# Shaping a minibinder against a DsrH/TusB protein

The target is a DsrH/TusB family sulfur metabolism protein from Alteromonas: MLYTIRHAQLVAWQKSILEKLTSNDCVIFAEDGVYCLREKVLSGNANVYAIKQDCVSRGIDTSKAELIDYDKWVTLSTIQQHWLNL

The starting design is a 93-residue minibinder: SIVREIEAELRKVRATPRERRSVERIIDALRRAANDPGLSDATRQSYKRTILRGLKDLIRAAGFRPSRVFDLLTDFANRYLDPEYDRLVRAHQ

This is the structural model for those sequences.
Amino acid sequence: MLYTIRHAQLVAWQKSILEKLTSNDCVIFAEDGVYCLREKVLSGNANVYAIKQDCVSRGIDTSKAELIDYDKWVTLSTIQQHWLNL
Amino acid sequence: SIVREIEAELRKVRATPRERRSVERIIDALRRAANDPGLSDATRQSYKRTILRGLKDLIRAAGFRPSRVFDLLTDFANRYLDPEYDRLVRAHQ
């Protein structure tokens, strides 16, 4: 499943979802969601991505996520059957 | 309706005529998909791909990054193209 995080703070139920993810899941941090990468984010075994432009504009320098552009975001979204905005 | 919410957001961000037309094409594709009684899994993925390509073109052509419009369009798509969407949302709330 594709999970998109666009807000800087996660509530308990959102964190619970992320902790249970497997290698079949993708998590994308976008917009203010990239601020979550300042802290340790438990995403289980999911593939973790962040929008490069959003990180650069907010001063987020992280190795916790693969930096991607919007073309890659579309590709990832296309191959995933289900999408959920958190 | 979600369409009226999308239109209000486009005014709020002062979307250009080109951006508005691109969003309208995405909405039209969603409406056609929602009214398709024989929607198979393969057809659902084809509609999703078309909608996502339209979103990509909107972002690339105009530098447009409307978080609320994006959320509304993806929620609209998921509601009609993913039969498990309501179950997944409810299970996580």

The target site combines helical residues (Trp13, Tyr70, Asp71, Trp73, Val74, Ser77, Thr78), strand residues (Met1, Ala30, His82, Trp83, Leu84, Asn85) and loop residues (Arg6, Glu31, Gln81). All structures and binding effects described here are computed predictions, however plausible, and none has been measured.

## 1. Thr74Ala + His92Gln

Thr74Ala + His92Gln is predicted to boost binding over the starting design, which has no reliable docked position. The mutant settles into place, with binder Ala74 grazing target Asn85 and binder Gln92 brushing target Trp13 and Ile17. The smaller alanine may let helix 4 approach more closely, but neither substitution is tested alone. Both carry forward.

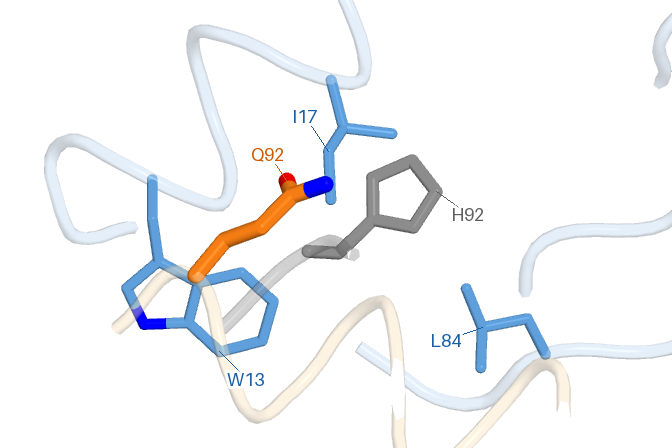
His92Gln near target Trp13, Ile17 and Leu84, with the old side chain gray, the new one orange and target residues blue. Throughout, dashed lines are the polar contacts of just the one model drawn; the description keeps to bonds found in a majority of the models.

## 2. Phe70Arg + Asp75Asn

With Phe70Arg + Asp75Asn, predicted affinity decreases sharply against the best design so far, and the pair is dropped. Binder Phe70 normally rests against target Tyr70, Trp73 and Val74, while binder Asp75 hydrogen-bonds to target Asn85. The mutant no longer docks reliably, perhaps because a charge suits that hydrophobic patch poorly, though either substitution could contribute.

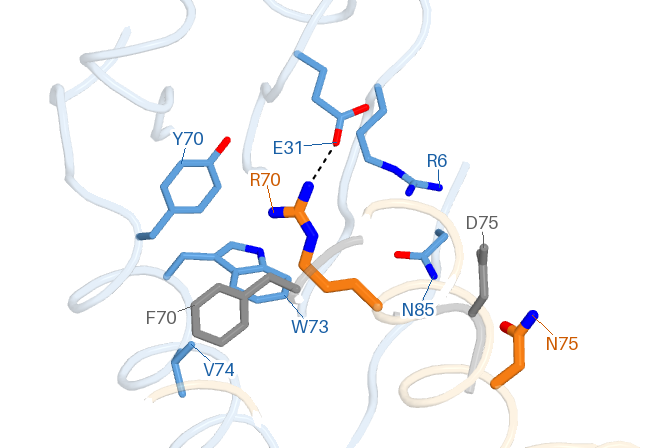
Phe70Arg + Asp75Asn with target Arg6, Glu31, Tyr70, Trp73, Val74 and Asn85.

## 3. Phe70Tyr + Val89Ile

Phe70Tyr + Val89Ile is computed to be unfavorable and is not kept. Tyrosine adds a hydroxyl at the same hydrophobic patch, and isoleucine adds bulk where binder Val89 meets target Trp13 and Leu84. Either might disturb a close fit, and the mutant's placement is uncertain.

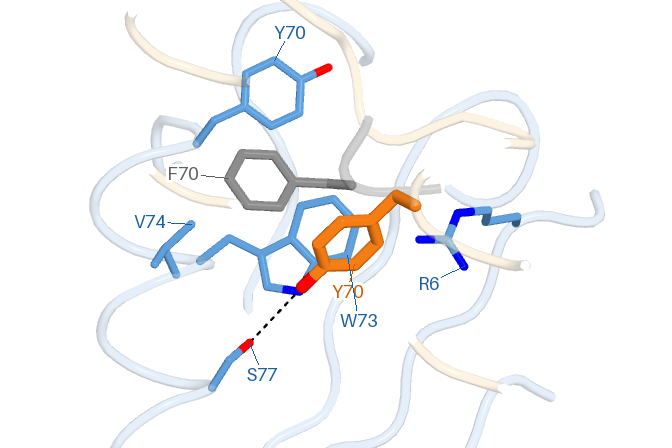
Binder Phe70Tyr with target Arg6, Tyr70, Trp73, Val74 and Ser77.

## 4. Lys48Arg

Lys48Arg is predicted to diminish binding greatly, so lysine stays. From helix 3, binder Lys48 hydrogen-bonds to the backbone of target Gln81 and lies against target Trp83. Arginine preserves the charge yet yields no dependable complex, suggesting that shape matters here.

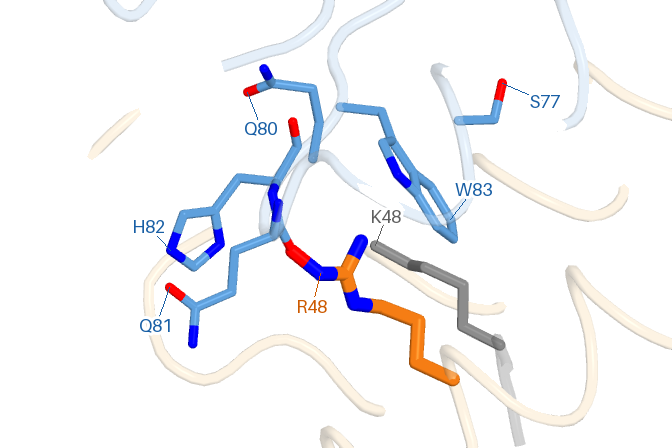
Lys48Arg beside target Gln81, His82 and Trp83.

## 5. Lys48Glu + Leu52Arg

Lys48Glu + Leu52Arg is computed to be strongly unfavorable and is discarded. Glutamate cannot donate lysine's hydrogen bond, and arginine brings charge to where binder Leu52 nestles against target Ser77, Thr78 and Trp83. Either could explain why docking becomes uncertain.

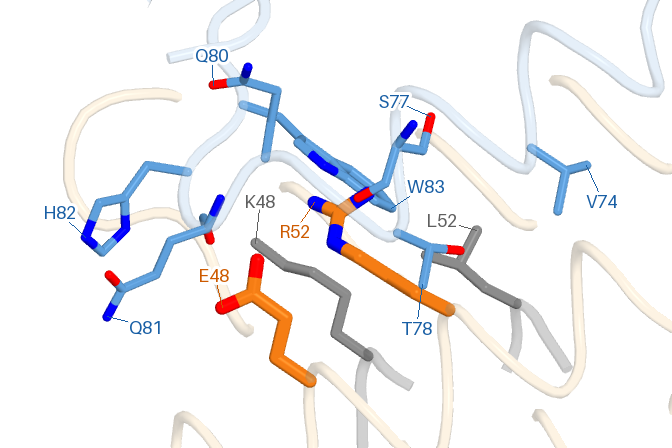
Lys48Glu + Leu52Arg laid onto the earlier pose, with target Ser77, Thr78, Gln81 and Trp83.

## 6. Phe70Val

Predicted affinity decreases steeply with Phe70Val, which is rejected. Valine is hydrophobic but probably too short to replace the ring against target Tyr70, Trp73 and Val74, and no clear binding mode remains. This single substitution isolates the importance of binder Phe70.

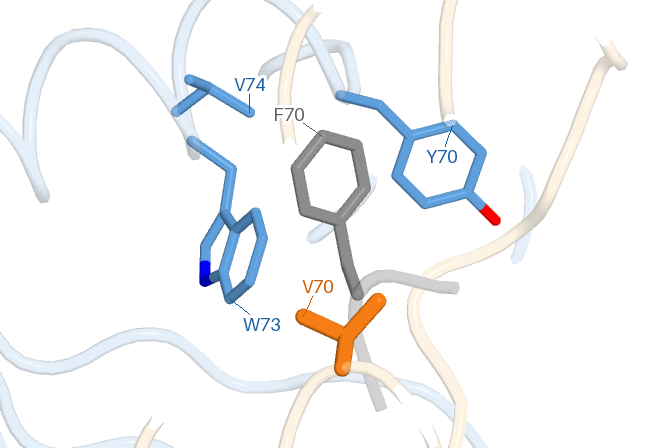
Phe70Val facing target Tyr70, Trp73 and Val74.

## 7. Asp57Glu

Predicted affinity increases with Asp57Glu, and this mutant becomes the best design so far. Neither side chain holds a lasting contact with the target, so contacts do not explain the gain. Glutamate generally favors helices more than aspartate does and may steady binder helix 3.

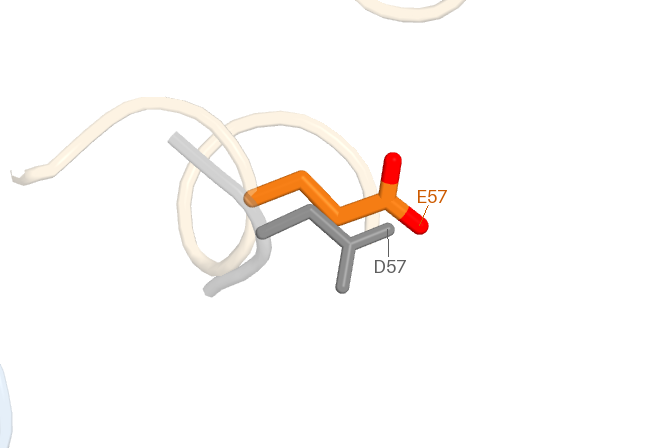
Asp57Glu, with no target residue close enough to draw.

## 8. Lys48Arg

On the design that now carries Glu57, Lys48Arg is again computed to be strongly unfavorable and is set aside. Lysine's contacts with target Gln81 and Trp83 give way to an unsettled complex, further evidence that positive charge alone is insufficient.

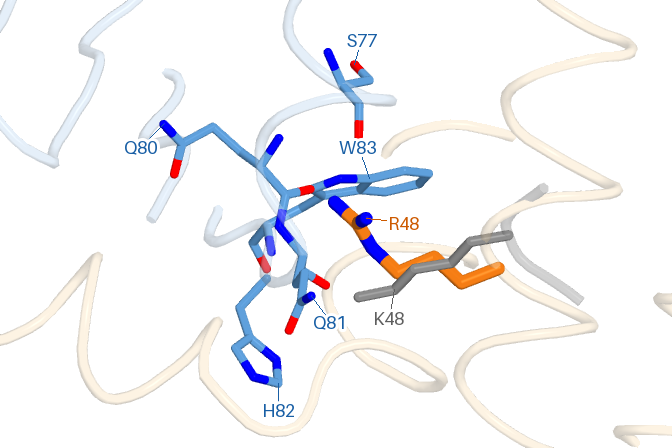
Lys48Arg laid onto the earlier pose, near target Gln81, His82 and Trp83.

## 9. Asn78Tyr

Asn78Tyr is predicted to diminish binding severely, so asparagine remains. Binder Asn78 sits against target Leu84, whereas the mutant cannot be placed with confidence. A large ring may not fit so close to the target's strand.

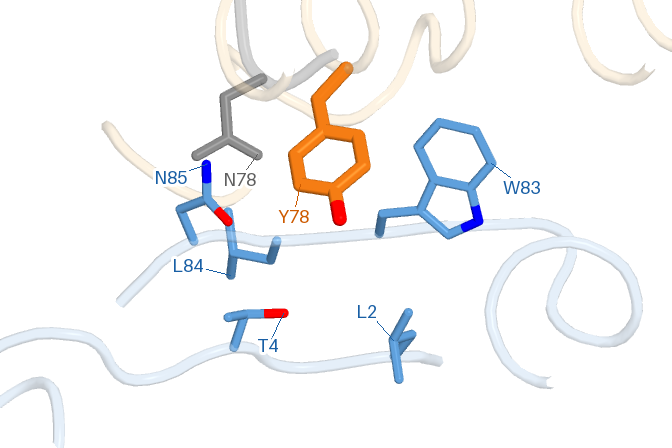
Asn78Tyr with target Leu2, Thr4, Trp83, Leu84 and Asn85.

## 10. Gln45Leu

Gln45Leu brings a large decrease in predicted affinity and is dropped. Binder Gln45 leans on target Gln81 and hydrogen-bonds to its backbone. Leucine's side chain cannot form that bond, which may be why the mutant lacks a reliable orientation.

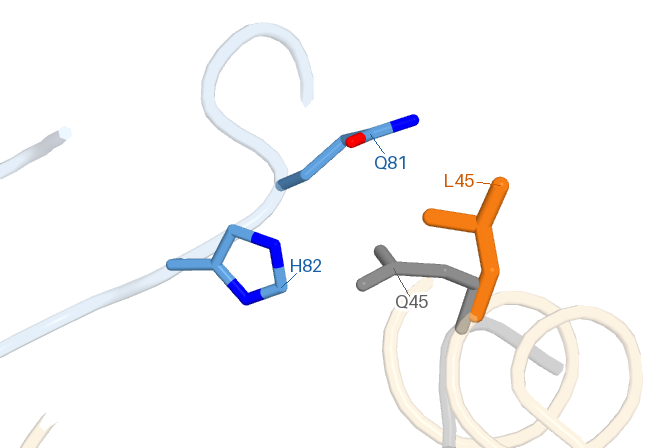
Gln45Leu beside target Gln81 and His82.

## 11. Phe70Met + Asn78Lys

Phe70Met + Asn78Lys is computed to be highly unfavorable, and neither is retained. A flexible chain replaces the ring that meets target Tyr70 and Trp73, and a long cation replaces the amide beside target Leu84. Docking becomes uncertain, consistent with both binder positions being sensitive to shape.

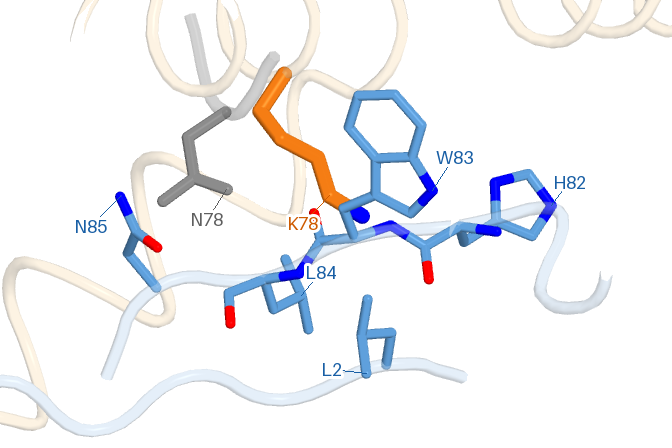
Asn78Lys laid onto the earlier pose, near target Trp83, Leu84 and Asn85.

## 12. Leu55Trp + Glu84Ile

For Leu55Trp + Glu84Ile, predicted affinity decreases greatly, leaving the best design so far unchanged. Neither original binder residue touches the target consistently, so contacts do not explain the loss of a defined complex. Bulky tryptophan or β-branched isoleucine might distort the binder's own helices.

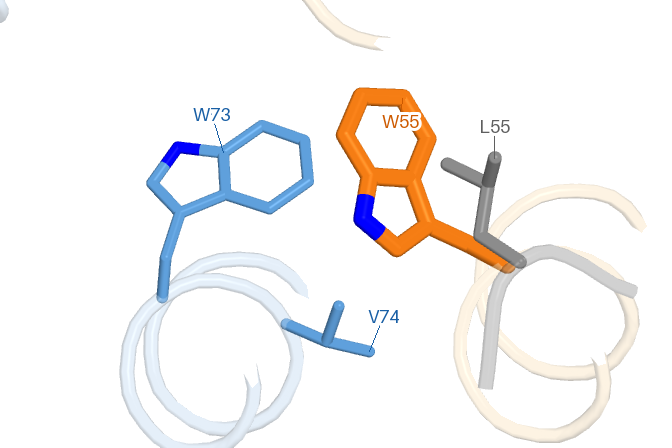
Leu55Trp laid onto the earlier pose, with target Trp73 and Val74.

## 13. Pro66Phe + Glu84Thr

Pro66Phe + Glu84Thr is predicted to diminish binding sharply and is rejected. Binder Pro66 tucks against target Tyr70, while binder Glu84 has no regular target partner. The mutant docks unreliably, possibly because phenylalanine crowds proline's space, although losing Glu84 could matter both here and in the previous mutant.

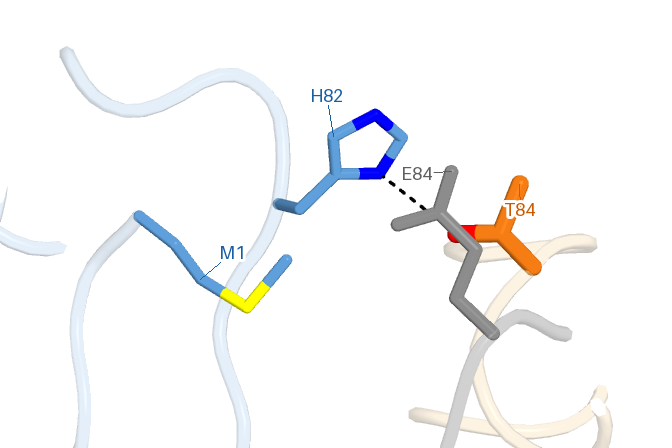
Glu84Thr with target Met1 and His82.

## 14. Lys48Thr

Lys48Thr is computed to be very unfavorable and is not adopted. Threonine is probably too short to lie along target Trp83 and reach the Gln81 backbone, and no convincing complex forms. Together with arginine and glutamate, it points to a need for lysine's slender chain and terminal amine.

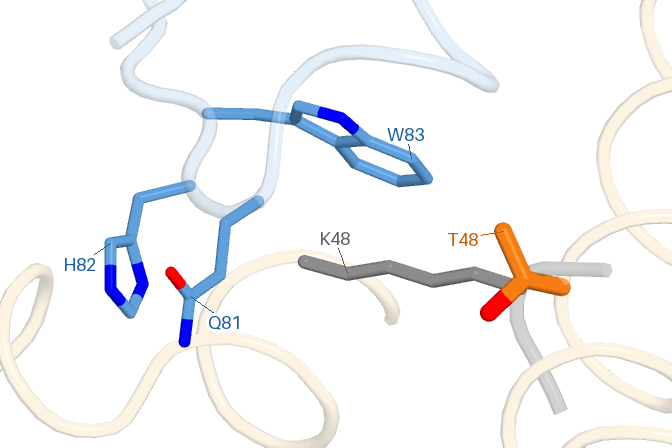
Lys48Thr near target Gln81, His82 and Trp83.

## 15. Arg60Ile + Leu73Ile

With Arg60Ile + Leu73Ile, predicted affinity decreases steeply, and both are discarded. Binder Arg60 forms a salt bridge with target Asp71, and binder Leu73 lightly touches target Trp83. Removing the bridge plausibly contributes to the mutant's uncertain placement, but the two effects cannot be separated.

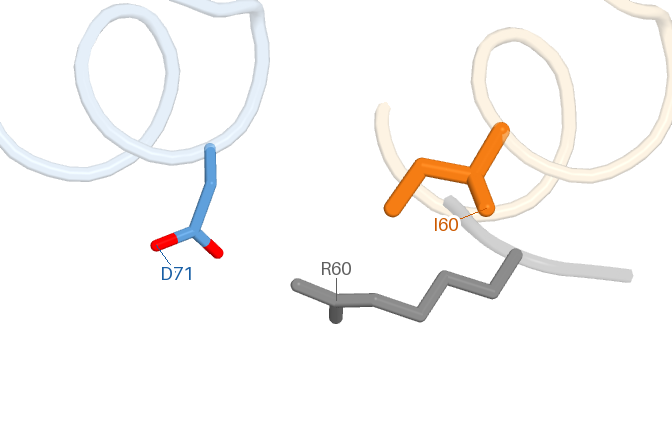
Arg60Ile beside target Asp71.

## 16. Asp41Arg + Asp86Gly

Asp41Arg + Asp86Gly is predicted to boost binding greatly, and both are kept. Neither position has a persistent target contact before or after, but the interface shifts elsewhere. Binder Ser67 gains backbone and side-chain hydrogen bonds to target Arg6, and the backbone of binder Asp71 gains one to target Asn85. Meanwhile, binder Gln45 releases target Gln81, and binder Leu52 leaves target Val74. The benefit therefore seems indirect, perhaps through altered charge or helix positioning, and cannot be assigned to either substitution.

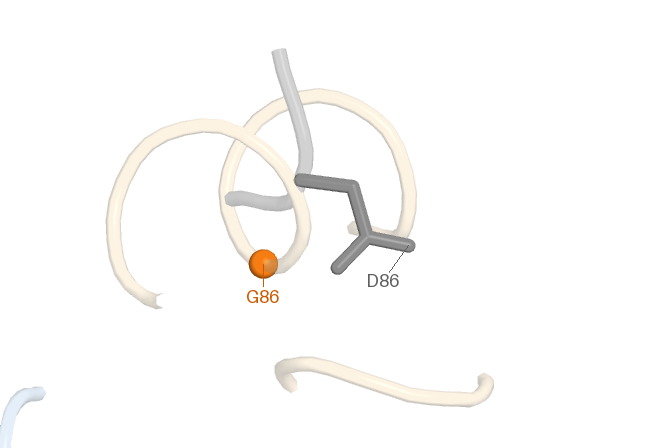
Asp86Gly with the old binder laid onto the new pose and no target residue close enough to draw.

## What this target wants

The best design overall is mutant 16, which carries Asp41Arg + Asp57Glu + Thr74Ala + Asp86Gly + His92Gln and has a confidently modelled interface, with predicted binding far better than at the start: SIVREIEAELRKVRATPRERRSVERIIDALRRAANDPGLSRATRQSYKRTILRGLKELIRAAGFRPSRVFDLLADFANRYLDPEYGRLVRAQQ

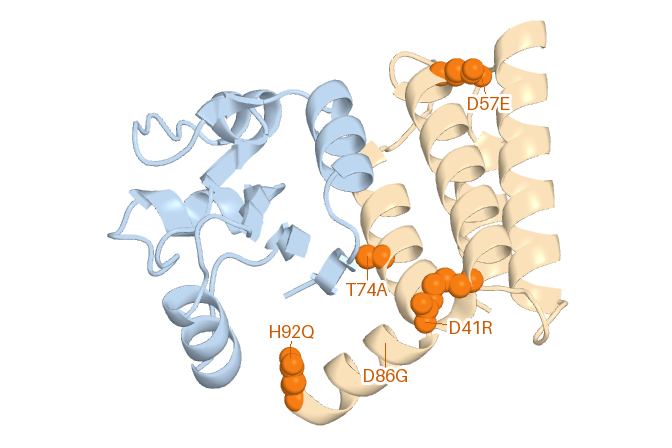
The final complex, with the target pale blue, the binder pale orange and side chains that differ from the start as orange spheres.

The predictions favor close hydrophobic packing over two patches. Binder Ile59, Pro66 and Phe70 together cover target Tyr70, Trp73 and Val74, with phenylalanine preferred at binder position 70. Binder Leu52 and Leu73, with the small Ala74 and Ala77, gather around target Trp83. Binder Tyr85 and Val89 extend the packing to target Met1, His82 and Leu84.

They also favor well-placed polar groups: binder Lys48 and the compact Asn78 bond to the target backbone at Gln81 and Trp83, respectively, and binder Arg60 pairs with target Asp71. Binder Ser67, Asp71 and Asp75 form a network with target Arg6, Glu31 and Asn85.

The predictions argue against replacing binder Lys48 or Phe70, placing a bulky residue at 78, or putting leucine at 45, even though Gln45 ends without its target contacts. They favor preserving the main anchors and exploring positions that touch the target lightly or not at all, while remembering that such changes can also be costly.